Engineer: The surface this nanobody covers spans a helix, a strand and nearby loops of the Halobacterial output domain-containing protein from Natrialba.

The target sequence is: MDSELGQQKNARTASSTTVHREFELSRSASLAAIETVATAADCDPTELVPLYEVIDPDALDALFGSQSDLADPETRISFGYEGFSVIMARHGQKLTVKASQQAE

The starting binder is: QVQLQESGGGLVQAGGSLRLSCAASAAVSSFSYVGWYRQAPGKERAAAAAALGGITVNAADSVKGRFTISRDNAKNTVYLQMNSLKPEDTAVYYCAALTRYDKSRPYWGQGTQVTVSS

Analyst: Numbering is sequential along each chain, with no antibody scheme. All structures and binding effects here are computed estimates that await experimental confirmation.

Engineer: Binder S32 grazes target D56 and A59, Y33 contacts target A59, A62, L63 and L70, and V57 meets target I77. How would a candidate carrying S32→A + Y33→F + V57→L fare?

Analyst: Likely better than the start, so it becomes the reference, the design we build on. A32 and L57 keep similar contacts, and F33 retains target L63 and L70. Binder L52 and I55 gain target I77, while binder N58 forms a backbone hydrogen bond with target R76. Closer engagement of the strand may explain the gain.

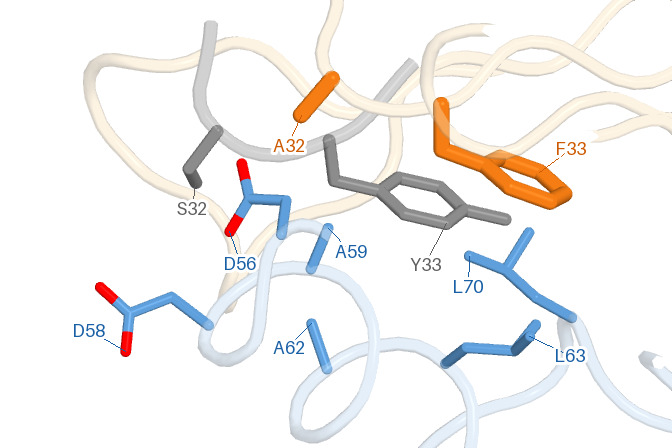
Y33→F and S32→A near target D56, A59, L63 and L70, with old side chains gray, new ones orange and target residues blue. Here and below, any dashes link polar atoms that lie close in one sampled model; the text counts only contacts that most of the models share.

Engineer: Binder F33 contacts target L63 and L70, binder I55 meets target I55, I77 and F79, and A96 grazes target L70. Would you keep or drop F33→I + I55→V + A96→P?

Analyst: Drop it; predicted binding suffers greatly. No reliable pose emerges. The smaller side chains may leave gaps, or proline may distort the binder's backbone.

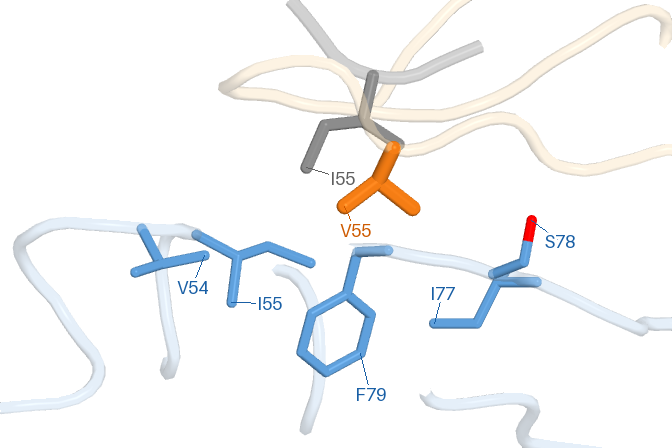
Binder I55→V near target I55, I77 and F79.

Engineer: Binder L52 lies against target I55, A59, L60 and I77, N58 bonds to target R76, and A96 skims target L70. Is the effect of L52→E + N58→L + A96→D positive, negative or null?

Analyst: Strongly negative for predicted affinity. The binder cannot be placed with confidence, perhaps because burying two acids against nonpolar residues is costly.

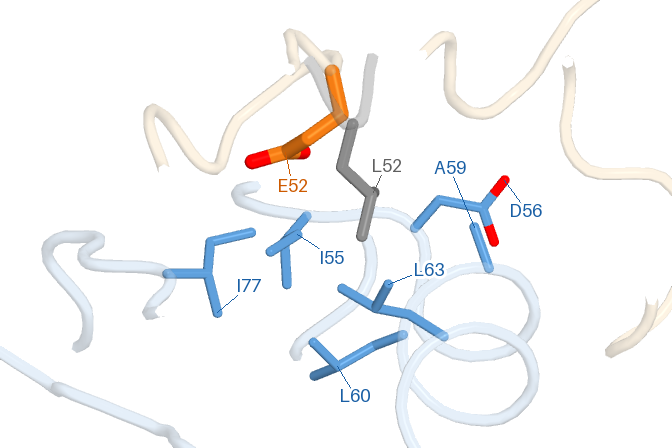
L52→E laid onto the reference pose, near target I55, A59, L60 and I77.

Engineer: Binder I55 touches target I55, I77 and F79, while K103 forms a salt bridge with target D56 and contacts target D58 and A59. Is I55→D + K103→R harmful or helpful?

Analyst: Very harmful, the predictions suggest. R103 preserves lysine's contacts, but D55 finds no steady partner and the bond to target R76 disappears. Aspartate probably suits that hydrophobic patch poorly.

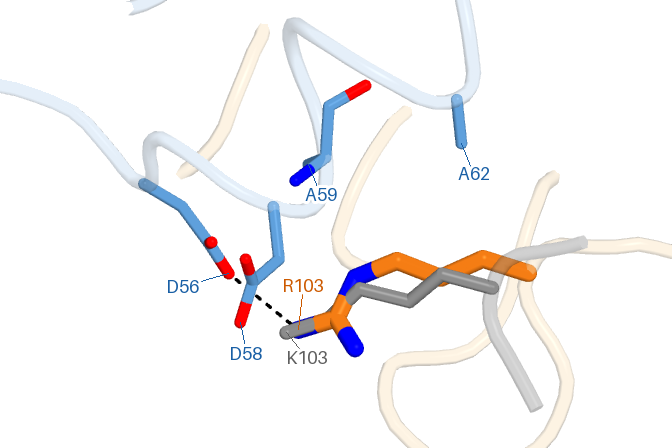
K103→R near target D56, D58 and A59.

Engineer: Binder I55 covers that same patch, and P106 rests on target L70. With I55→V + P106→N, does the binder hold on any differently?

Analyst: Yes, it is predicted to lose much of its hold. V55 misses target I77, and binder L98 leaves target L70. N106 hydrogen-bonds to target D69 and binder R100 pairs with target D56, but these polar gains apparently cannot replace the lost packing.

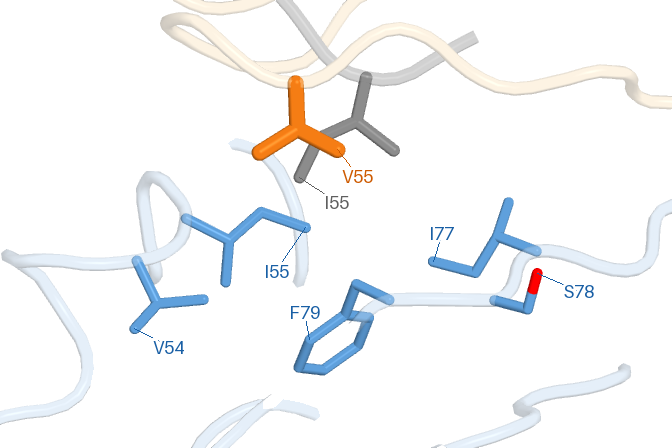
Binder I55→V beside target I55, I77 and F79.

Engineer: Binder L52 contacts target I55, A59, L60 and I77, sharing the last with binder L57. Could L52→F + L57→H weaken the interaction?

Analyst: Yes, a large weakening is predicted. F52 adds target L63 and H57 bonds to the backbone of target S78, yet binder I55 loses target I55 and I77, and the R76 bond goes. The rings may crowd their neighbors.

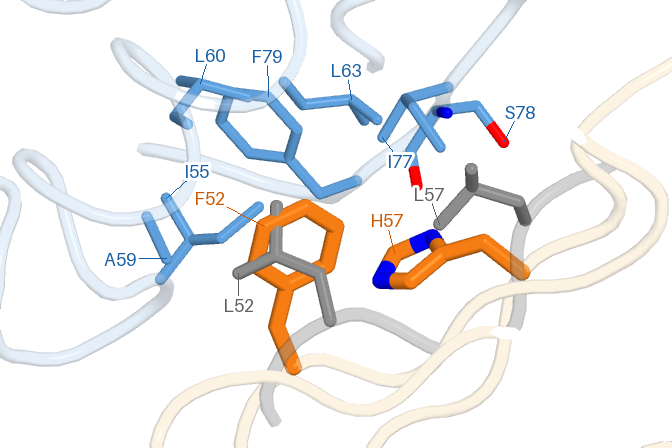
L52→F and L57→H near target L63, I77 and S78.

Engineer: Binder I55 reaches target I55, I77 and F79, and N58 bonds to target R76. How would I55→L + N58→T fare?

Analyst: Likely worse than the reference. L55 keeps only target I55, and T58 loses the backbone bond. Leucine is about as hydrophobic as isoleucine, so shape may matter, though either change could be responsible.

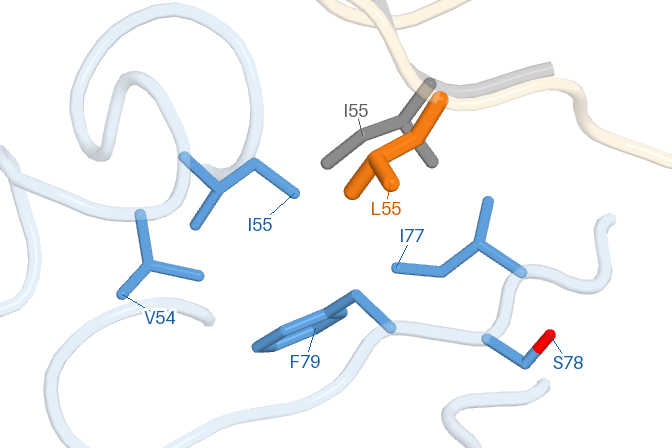
Binder I55→L near target I55, I77 and F79.

Engineer: Binder L52 sits against target I55, A59, L60 and I77, and L57 against target I77. Keep or drop L52→I + L57→A?

Analyst: Keep it; predicted binding improves, making this candidate the reference. I52 retains those partners and adds target D56, A57 still reaches target I77, and binder A47 settles against target D72. Isoleucine with a smaller neighbor may fit more snugly.

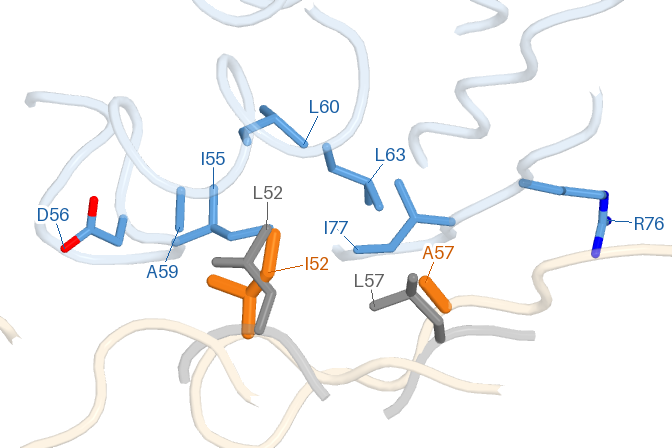
L52→I and L57→A near target I55, D56, L60 and I77.

Engineer: Binder N58 bonds to the backbone of target R76, and P106 touches target L70. Is N58→K + P106→L positive, negative or null for affinity?

Analyst: Sharply negative, as modelled. The backbone bond survives and L106 adds target D69, while binder I52 loses target D56. These contacts explain little, though lysine may repel target R76.

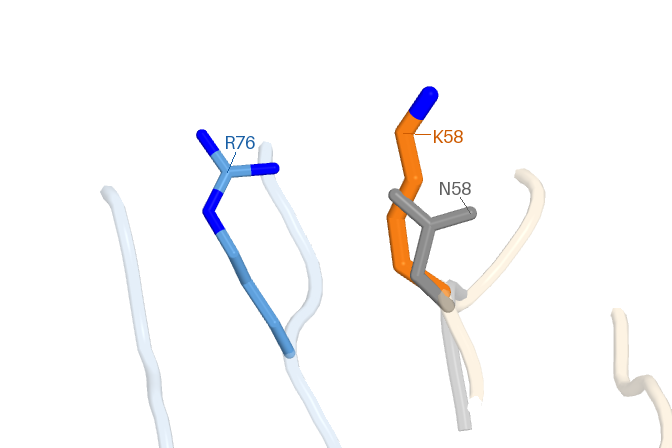
N58→K beside target R76.

Engineer: Binder A32 brushes target D56 and A59, and N58 has that bond to target R76. Is A32→S + N58→D harmful or helpful?

Analyst: Helpful, by prediction, and this becomes the reference. S32 rests against target D56, although binder K103 loses its salt bridge there. Binder D58 keeps the backbone bond. Its charge may complement target R76, but no salt bridge appears between them.

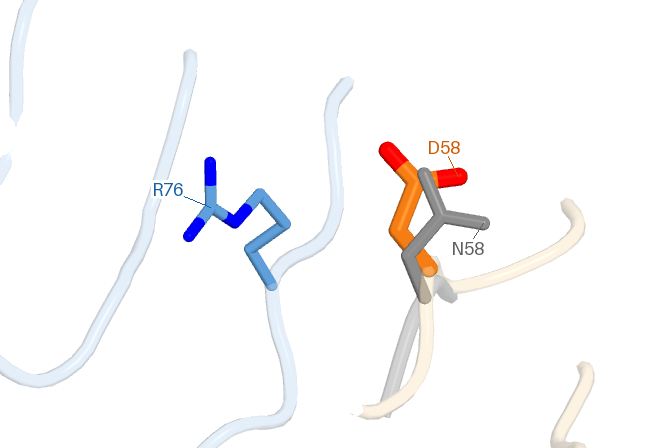
N58→D beside target R76.

Engineer: Binder A57 touches target I77, and binder D58 bonds to target R76. Does swapping in A57→F + D58→L alter the hold?

Analyst: Yes, the modelled hold is far weaker. F57 still meets target I77, but L58 loses the backbone bond, and packing against target D72 and E74 fades. The bulkier pair may unseat the binder along this loop.

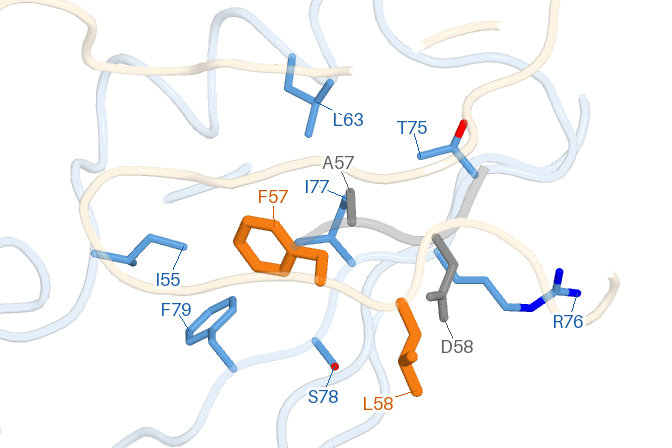
Binder A57→F and D58→L near target R76 and I77.

Engineer: Binder I52 contacts target I55, A59, L60 and I77, and binder D58 pairs with the backbone of target R76. Could I52→L + D58→Y weaken binding?

Analyst: Yes, it is expected to weaken it greatly. L52 keeps the same partners, whereas Y58 loses the bond. Since leucine serves in an earlier reference, tyrosine is the likelier cause.

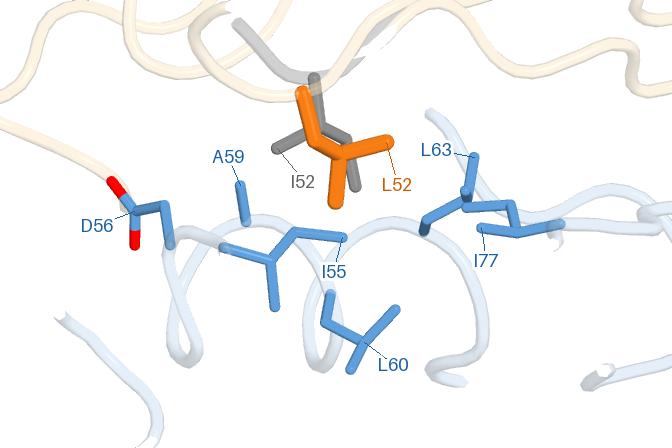
I52→L near target I55, A59, L60 and I77.

Engineer: Binder S32 touches target D56, while binder L98 contacts target L70 and A96 grazes it. How would S32→G + A96→L + L98→W fare?

Analyst: Likely far worse than the reference. G32 scarcely reaches target D56. L96 meets target L70, but W98 leaves it for target D58, A59 and A62. Two enlarged side chains may overfill the space around L70.

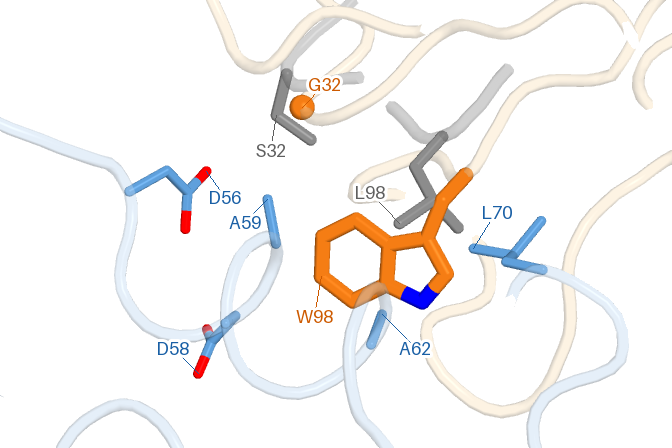
L98→W and S32→G near target D56, A59, A62 and L70.

Engineer: Binder S32 meets target D56, and I52 meets target I55, A59, L60 and I77. Would you keep S32→W + I52→Y or drop it?

Analyst: Drop it; computed binding falls steeply. The pose shifts, with W32 covering target I55, D56 and A59. Y52 retains only target I77 and bonds to the backbone of target S78. The rings seem too large for the original arrangement.

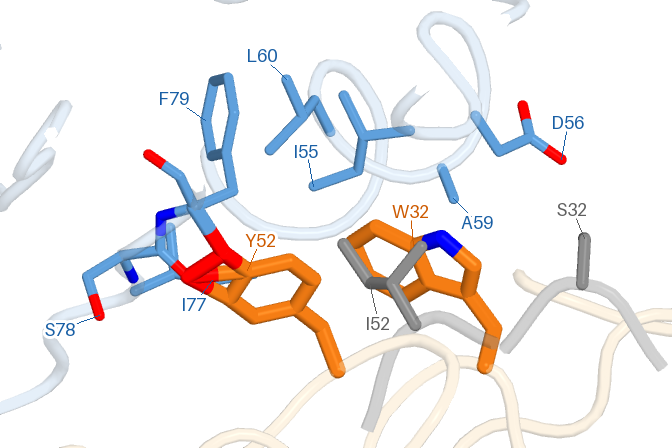
I52→Y and S32→W near target I55, D56, I77 and S78.

Engineer: Binder I52 and I55 share target I55 and I77, within a patch including target L60 and F79. Is the effect of I52→K + I55→V positive, negative or null?

Analyst: Heavily negative in the prediction, with no dependable pose. As with glutamate, a charge at position 52 probably clashes with its nonpolar surroundings, though valine may contribute.

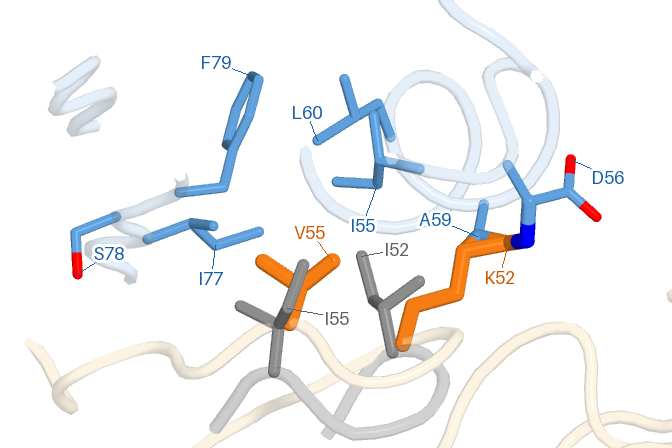
Binder I52→K and I55→V near target I55, L60, I77 and F79.

Engineer: Binder I52 and I55 fill that patch, with A57 alongside on target I77. Is I52→H + I55→V + A57→V harmful or helpful?

Analyst: Very harmful, as computed. The placement is too uncertain to show contacts, but polar histidine and a shortened residue 55 may cover the patch poorly.

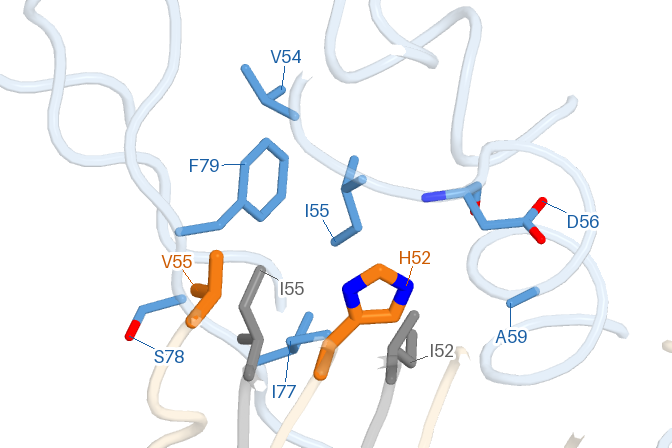
Binder I52→H and I55→V near target I55, A59, I77 and F79.

Engineer: Binder L98 and P106 both lean on target L70. With L98→F + P106→F, is the hold any different?

Analyst: Yes, it is expected to loosen greatly. F106 keeps target L70, but F98 moves to target D58 and A59, and binder W108 loses target D69. Crowding is again plausible.

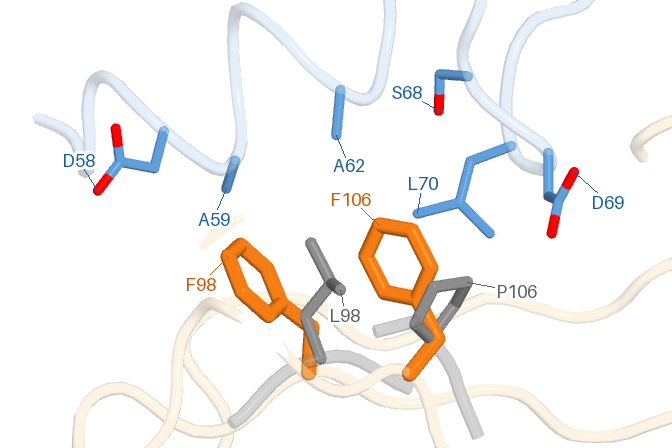
L98→F and P106→F near target D58, A59, D69 and L70.

Engineer: Binder F33 contacts target L63 and L70, and P106 also touches that L70. Could F33→Y + P106→D weaken the interaction?

Analyst: Yes, severely, according to the prediction. Both positions keep their partners, but D106 sits close to target D69. Repulsion between the acids is a likely reason, though tyrosine's hydroxyl may also cost something.

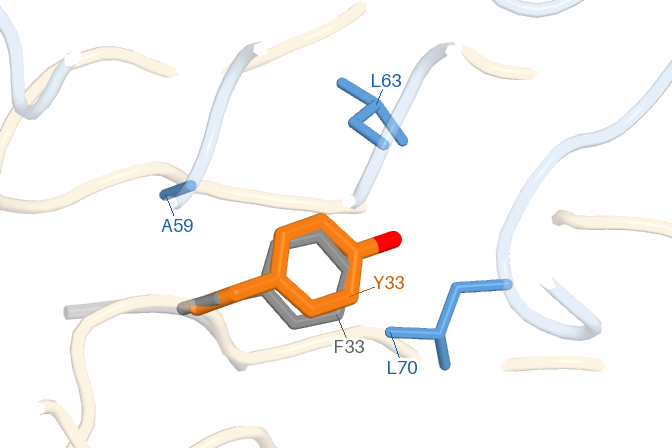
F33→Y near target A59, L63 and L70.

Engineer: Which design comes out best overall?

Analyst: The one carrying Y33→F + L52→I + V57→A + N58→D, with serine restored at 32. It is predicted to bind far better than the start, with a confidently modelled interface.

Its sequence is: QVQLQESGGGLVQAGGSLRLSCAASAAVSSFSFVGWYRQAPGKERAAAAAAIGGITADAADSVKGRFTISRDNAKNTVYLQMNSLKPEDTAVYYCAALTRYDKSRPYWGQGTQVTVSS

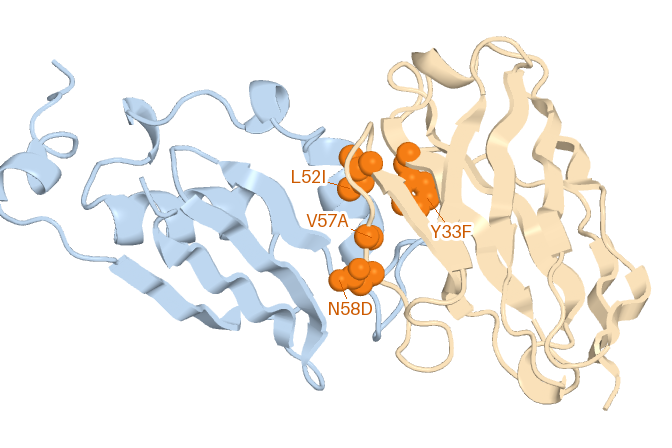
The final complex, with the target pale blue, the binder pale orange and side chains that differ from the start as orange spheres.

Engineer: What does this target want from a binder?

Analyst: Every candidate combines changes, so preferences at single positions are inferences. The predictions favor branched hydrophobic side chains over target I55, L60, I77 and F79: isoleucine or leucine at binder 52 and isoleucine at binder 55, with alanine sufficient at 57. At binder 58 they favor aspartate or asparagine, with the backbone bonded to target R76, and at 32 a small residue such as serine.

Around target L70, they favor keeping binder F33, Y37, L98, P106 and W108. They disfavor charges in the hydrophobic patch, rings at binder 52, 57 or 98, replacing P106, and like charges beside target D69 or R76. An extra hydrogen bond is not expected to pay for disrupted packing.